Q: The target is an Abi-like protein from Lactobacillales, possibly just one domain of it: MVNGQSTNSLMRHIRNNHGITIYGSKHKKYLLRMGYYHGYKGYRFYRSRQNLFNFSNFDEIVAIYNFDTALKDLLFSPLVSCETHIKNYILDELVSNSDPIFEGIYINKLTDCMHFASNQRTDMLKKRLNLQKNVHTSIHMNYNKNKMVTNKINSGAQIPLWIVFEILSFGKLGDFVEQMHRDYRKNVLNILGIYDVMDTNASHLTNHIFILNELRNAIAHNHIIFDTRFKKRNINRTLLNDMSLKYRISNIRFNSIVDYFMLIVMYLKGFGYSKTELRRLIRDFEQIVDNLDNEIPKSEFHRILGTDIYRKINSISSYV

The starting design is a 63-residue minibinder: STAAEEIEQLFERFVKNARHVISLYREDVRAGKGGREMDEFFANFILRLFRLFLEDVEAVLSR

Predicted structure:
């Protein structure tokens, strides 16, 4: 029979087995706040367990915890705004002066699959059928739970796109946007002032949604985000080149959280946020970065954020 | 002939993209945002576009 270790026993384990100075009630309270099993053990390394930080004092672990927490606090509200505003811009593009019914949009406003070679056509048709299935599954699961869905079904009316967008997750919205005809994606990006003329398929809109969704989900589940370990997607070179050109800065690879912040700011500017609003957000981000810079070794700070972090922050300030 | 047509289209796309990047560079210089660092950024960006063009040509010719 195995008992869990006491907090004092865990502190001794950290000190004796990990070689990290930890003592006193302040450190004990921080260990309880972050948790040993899901917090401290995850803050010891950069992305994977074999990449341990070279820390000697628990204050440095606290610095990482505070940095990660402050990033979540700063970025979650802007990410929710991005989700809402992107949905509204897409909705306006697809339904203004036209039939708003989802089935009509599904038939008439998606990419023409006959445009592709036979094997690609089969894959595209499977994706289209899966999109339709996912929408109808969402409608089914929301019947008697969502008032707008229930009222439309009970009246025998067809479901308009704005109800579909209300009940779809952000990731499922990305799947829809991927199937949407490229002219509609291009128009949305043009209205936002971020269309890349080199992206003739306007695929960046789809990929931006997937990138933002990964971060948004990581924050919503309170996962560790400071070192981008949540990142699962490979991001295509043309999207990285577009952001590099827009910001006049090299080395945008989404291996640093500042690159996600760049994408967020790019969209907030496109939505029409004022320079004053954006510069306050950038100042708050820089303060969070500065706090970490002052509290951990420079080599570990640069491992997390890169040697170019302040050049990137200046680039963001110049962009807005 | 088909490969030649594809390569010609790739080259025209590269030229169009390079002209766009050069126009952004000129705008930055006119706005007083020039300097050695900016010159190097745009030069390296054009070189990256050219390398992508060469990769695309190689892909066409290897089919």
């Amino acid at each position: 029979m195995v008992n869990g270790q006491s907090t004092n026993s865990l502190m001794r384990h950290i000190r004796n087995n990990h070689g990290i100075t930890i003592y006193g009630s302040k450190h004990k309270k921080y260990l309880l706040r972050m948790g040993y099993y899901h917090g401290y053990k995850g803050y010891r390394f950069y992305r994977s367990r074999q990449n341990l930080f070279n820390f000697s004092n628990f204050d440095e672990i606290v610095a990482i915890y505070n940095f990660d927490t402050a990033l979540k606090d700063l970025l979650f509200s802007p990410l929710v705004s991005c989700e809402t505003h992107i949905k509204n811009y897409i909705l306006d593009e697809l339904v203004s002066n036209s039939d708003p019914i989802f089935e009509g949009i599904y038939i008439n406003k998606l990419t023409d699959c006959m445009h592709f070679a036979s094997n690609q056509r089969t894959d595209m048709l499977k994706k289209r059928l899966n999109l339709q299935k996912n929408v109808h599954t969402s409608i089914h699961m929301n019947y008697n739970k969502n008032k707008m869905v229930t009222n439309k079904i009970n009246s025998g009316a067809q479901i308009p796109l704005w109800i579909v967008f209300e009940i779809l997750s952000f990731g499922k919205l990305g799947d829809f946007v991927e199937q949407m005809h490229r002219d509609y994606r291009k128009n949305v990006l043009n209205i936002l002032g971020i269309y890349d003329v080199m992206d003739t398929n306007a695929s960046h809109l789809t990929n931006h949604i997937f990138i933002l969704n990964e971060l948004r989900n990581a924050i919503a589940h309170n996962h560790i985000i400071f070192d981008t370990r949540f990142k699962k997607r490979n991001i295509n070179r043309t999207l990285l080149n577009d952001m590099s050109l827009k910001y006049r800065i090299s080395n945008i690879r989404f291996n640093s959280i500042v690159d996600y912040f760049m994408l967020i700011v790019m969209y907030l500017k496109g939505f029409g946020y004022s320079k004053t609003e954006l510069r306050r957000l950038i100042r708050d981000f820089e303060q969070i970065v500065d706090n970490l810079d002052n509290e951990i070794p420079k080599s570990e700070f640069h491992r997390i954020l890169g040697t170019d972090i302040y050049r990137k922050i200046n680039s963001i300030s110049s962009y807005v | 002939s088909t490969a030649a047509e594809e390569i010609e289209q790739l080259f025209e796309r590269f030229v169009k993209n390079a002209r766009h990047v050069i126009s952004l560079y000129r705008e930055d210089v006119r706005a007083g945002k020039g300097g050695r660092e900016m010159d190097e950024f745009f030069a390296n960006f054009i070189l990256r576009l050219f390398r992508l063009f060469l990769e695309d040509v190689e892909a066409v010719l290897s089919r």

Where do they meet?

A: On the target, the site spans helical residues N241, S244 and L245 and loop residues V197, M198, R248 and I249. The binder presents N17, H20, V21, L24 and D28 from helix 1, and M38, F41, F42, F45, R48 and L49 from helix 2. Every structure and outcome here is a computed prediction, with nothing measured. Each step alters the parent, meaning the best design so far.

Q: Is the binder weaker or stronger with V21I?

A: Weaker, by prediction. Valine in helix 1 rests against the target's L245, and isoleucine does the same, while the binder's L52 gains a contact with target R237. The extra methyl group may fit poorly, but the contacts don't explain the loss.

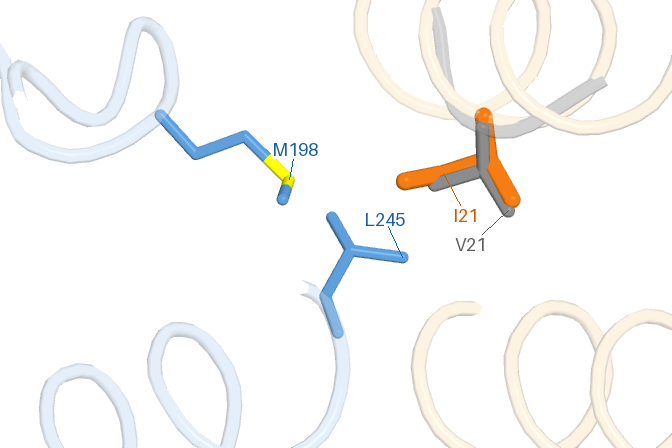
V21I beside target M198 and L245, with the old side chain gray, the new one orange and target residues blue. The close-ups each come from a single predicted structure, whose polar contacts are dashed; some don't hold up in repeat predictions, and the text doesn't count them.

Q: Does D28E+E37D loosen the binder's hold?

A: Yes, the predicted hold is reduced. D28 in helix 1 forms a salt bridge with target R248; the longer glutamate keeps it and also lies against that arginine. In helix 2, E37 grazes target R311, whereas aspartate has no lasting contact. Both charges are preserved, so length probably matters, though either change could be responsible.

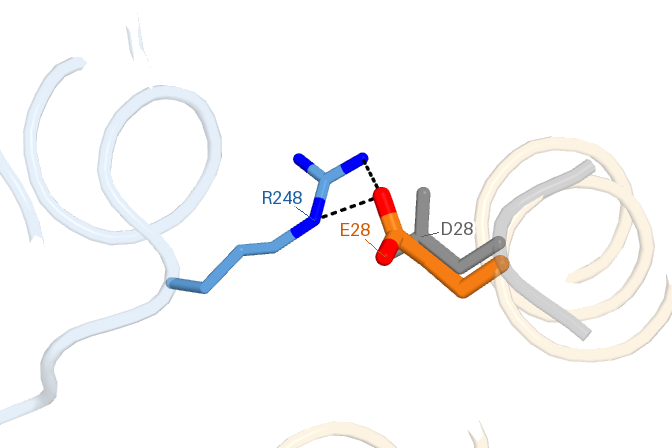
D28E next to target R248.

Q: Should F42L+L52K be avoided?

A: Yes, predicted binding drops sharply. In the parent's helix 2, F42 leans on target R248 and L52 just brushes target N241. The variant can't be placed reliably, so its contacts are unknown. Losing an aromatic ring, adding a positive charge near target R237, or both could be the cause.

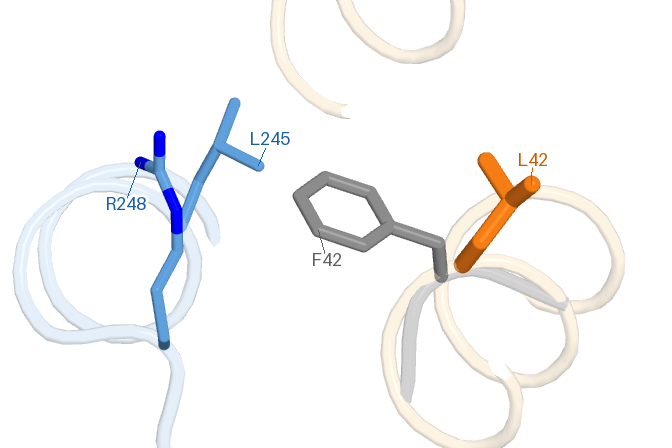
F42L near target L245 and R248, with the variant laid onto the parent's pose.

Q: Does D28W reduce affinity for the target?

A: Yes, it greatly reduces the expected affinity, and no dependable binding arrangement emerges. Tryptophan can't supply aspartate's salt bridge to target R248, and its bulk may also be hard to accommodate.

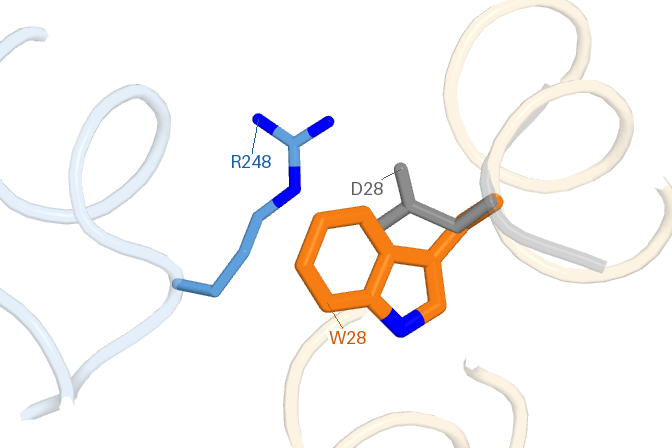
D28W superimposed on the parent's pose beside target R248.

Q: Weaker or stronger with N17I?

A: Weaker in the model. Both side chains touch target M198 from helix 1. The binder's R13 also gains a hydrogen bond to the M198 backbone, and its L52 meets target R237. A hydrophobic residue beside methionine looks reasonable, and these contacts leave the decline unexplained.

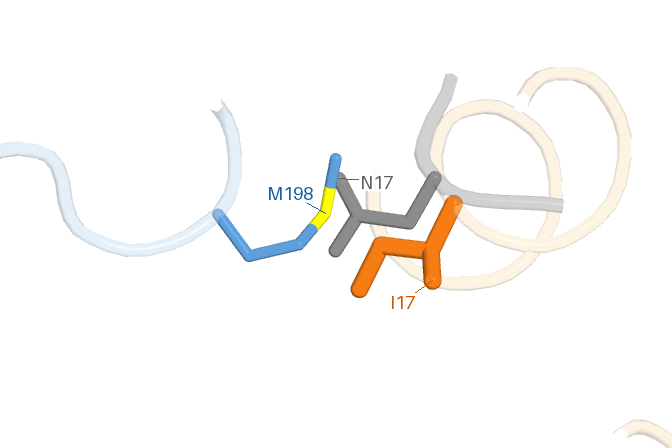
N17I alongside target M198.

Q: Does F42L by itself weaken the hold?

A: Yes, the computed hold is much weaker. Phenylalanine lies against target R248, but leucine makes no consistent target contact, and a new hydrogen bond from binder R48 to target S244 doesn't compensate. The flat ring probably offers arginine a surface that the shorter, branched leucine can't. This change is therefore enough for a large loss without L52K.

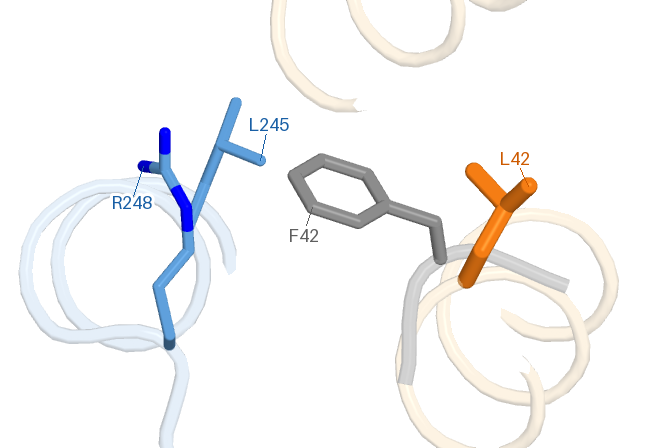
F42L with target L245 and R248.

Q: Should E37Y be avoided?

A: Not necessarily; it's predicted to be about neutral. Where glutamate skims target R311, tyrosine settles against it and hydrogen-bonds to the backbone of target R248. The binder's F41 also reaches target S250, and its R48 bonds to that serine's backbone. The added contacts bring no clear benefit, so the starting design remains the parent.

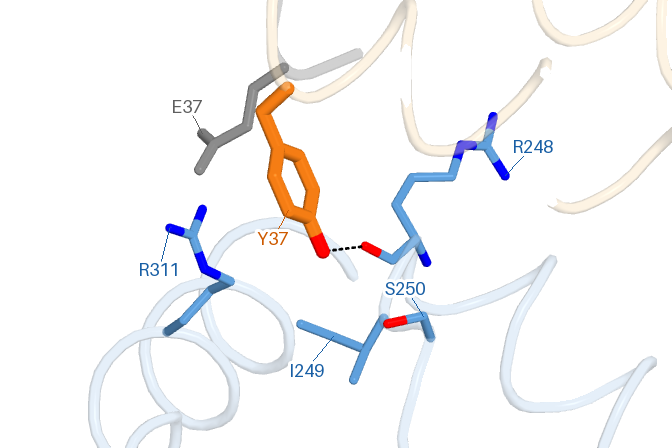
E37Y among target R248, I249, S250 and R311.

Q: Does V21I+F41M lower the affinity?

A: Yes, modelled affinity falls steeply. The parent's V21 touches target L245, while F41 in helix 2 nestles among target S244, L245, R248 and I249. The variant has no trustworthy placement. V21I alone costs less, which suggests that replacing the broad ring with flexible methionine adds to the damage, though F41M isn't seen separately.

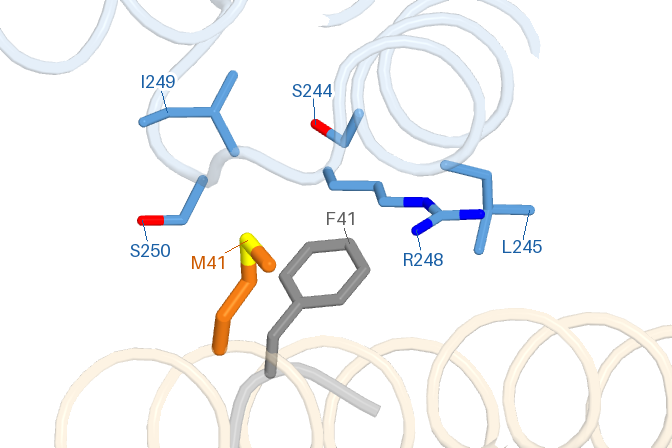
F41M amid target S244, L245, R248, I249 and S250.

Q: Is binding weaker or stronger with N17D+R48K?

A: Neither; the prediction is about level, and the parent stays. Aspartate keeps the contact with target M198. Lysine in helix 2 preserves arginine's hydrogen bond to target N241 and also presses against it. Binder R13 picks up the target's M198 backbone, and binder L52 its R237. Each replacement resembles the original in size or charge, which may explain the tolerance, although opposing effects could cancel.

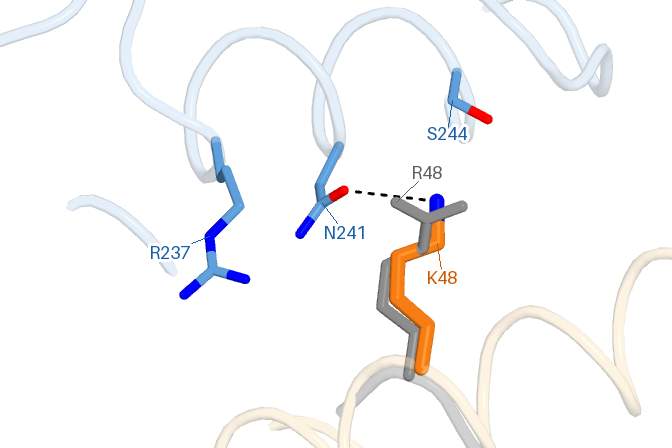
R48K near target R237, N241 and S244.

Q: Does H20Y+F45M reduce how well the binder holds on?

A: No, the predicted hold becomes firmer, and this variant is the new parent. In helix 1, histidine touches only target V197, while tyrosine covers V197 and M198. In helix 2, methionine retains phenylalanine's contacts with target N241 and L245 and adds S244. The larger ring may cover the hydrophobic loop better, and methionine may mold to the target helix, but neither change can be credited alone.

Elsewhere, binder R48 now rests on target N241 and hydrogen-bonds to the target's S250 backbone. Binder L52 reaches target R237, while binder M38 leaves target R248.

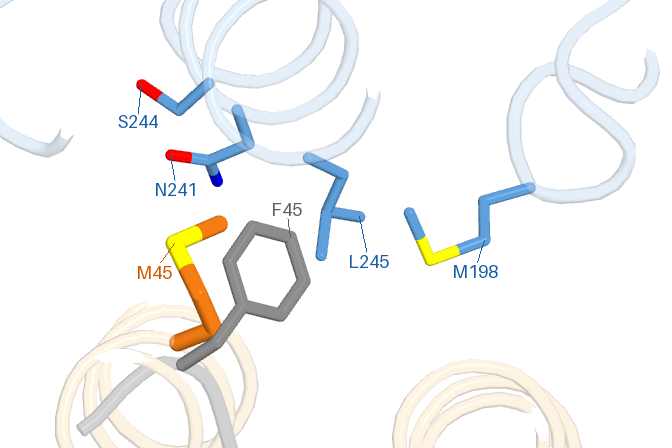
F45M with target M198, N241, S244 and L245.

Q: Is R48L a change to avoid?

A: Yes, computed binding drops. Arginine hydrogen-bonds to the target's N241 and S250 backbone, whereas leucine only grazes N241. Since lysine keeps the N241 bond in a neutral variant, this position seems to suit a long hydrogen-bond donor, perhaps a positive one.

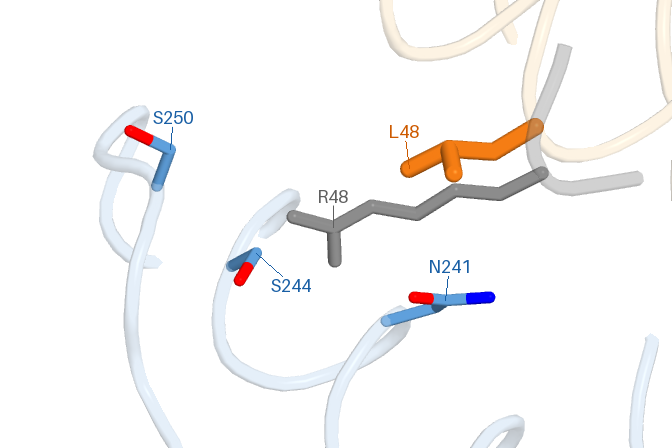
R48L beside target N241, S244 and S250.

Q: Does D28N reduce the binder's affinity?

A: Yes, predicted affinity is far lower, and the binder's position becomes uncertain. Asparagine is nearly the size of aspartate but lacks the charge for a salt bridge with target R248. Together with D28W, this points to the negative charge as the important feature.

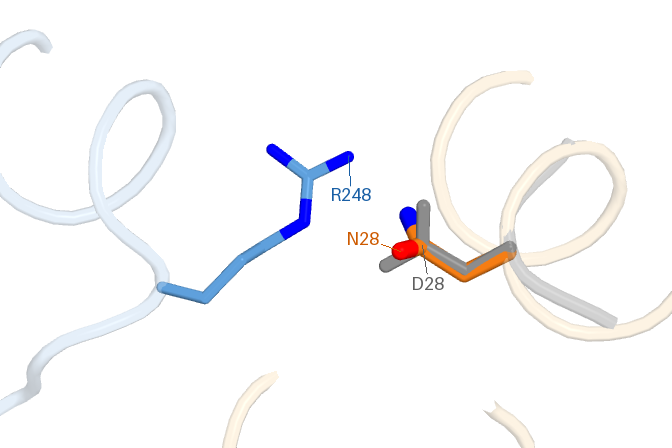
D28N overlaid on the parent's pose next to target R248.

Q: Weaker or stronger with Y20E?

A: Much weaker, according to the model, which finds no convincing way to seat the variant. Tyrosine spans target V197 and M198, and a charged glutamate is probably a poor partner for those nonpolar side chains.

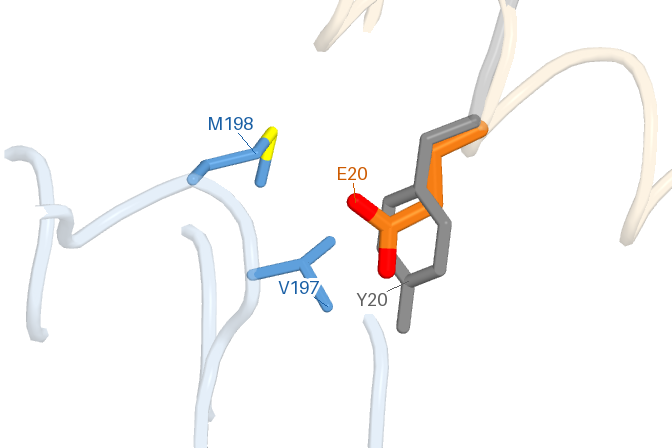
Y20E placed on the parent's pose by target V197 and M198.

Q: Does F41L+R48Y loosen the hold?

A: Yes, the expected hold is greatly reduced. The parent's F41 touches target S244, L245, R248, I249 and S250, and its R48 bonds to target N241 and S250. The variant's placement is too uncertain to give new contacts. Both positions figure in earlier losses, so the smaller leucine, the uncharged tyrosine or both may contribute.

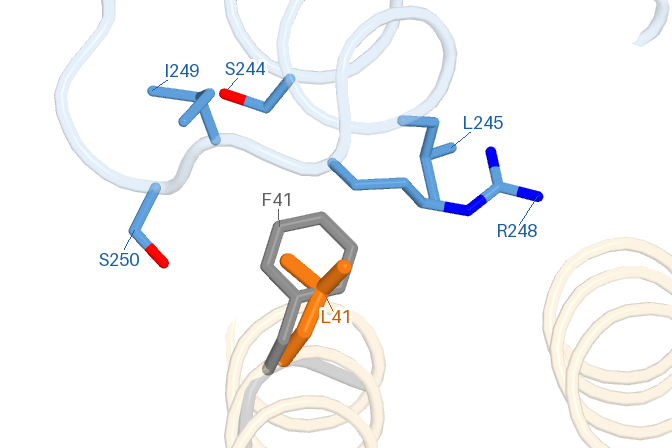
F41L laid onto the parent's pose among target S244, L245, R248, I249 and S250.

Q: Should N44D be avoided?

A: No, it boosts predicted binding and is kept. Asparagine and aspartate alike scarcely reach target S250 from helix 2. Meanwhile, binder M45 loses its contact with target N241, and binder L52 parts from target R237. The contacts don't account for the gain; a negative charge might simply suit a site bearing arginines.

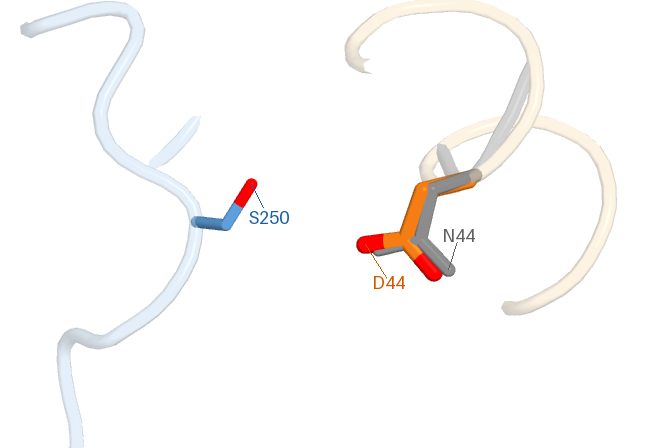
N44D near target S250.

Q: Which design is best overall?

A: The one carrying H20Y+N44D+F45M, which is predicted to bind far better than the start and has a confidently modelled interface: STAAEEIEQLFERFVKNARYVISLYREDVRAGKGGREMDEFFADMILRLFRLFLEDVEAVLSR

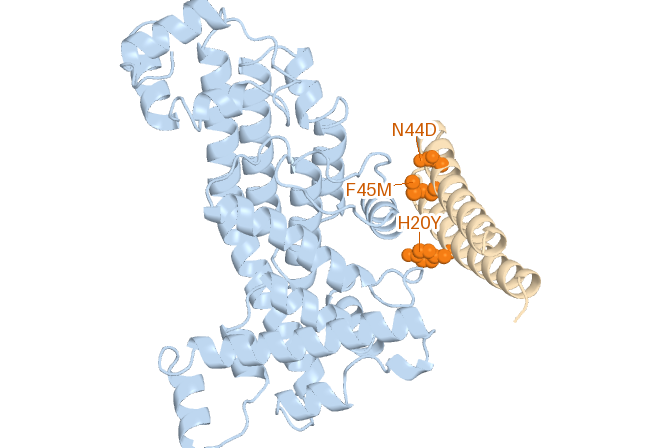
The final complex, with the target pale blue, the binder pale orange and the side chains changed by H20Y+N44D+F45M as orange spheres.

Q: What does this target want from a binder?

A: The predictions favor surrounding target R248 with an aspartate at binder position 28 and phenylalanines at 41 and 42, with the evidence for 41 coming only from paired changes. Target L245 takes nonpolar contacts from binder V21, L24, F41 and M45, while the target's V197 and M198 sit under binder Y20, a residue favored jointly with M45. On the polar side, the predictions prefer a long donor such as arginine at binder position 48, facing target N241, and aspartate at 44. Binder E55 also forms a salt bridge with target R237, though no step probes it.

They disfavor removing the charge at binder position 28, losing the ring at 42 and probably 41, and placing glutamate at 20, leucine at 48 or isoleucine at 17 or 21. Extra contacts alone don't ensure better predicted binding.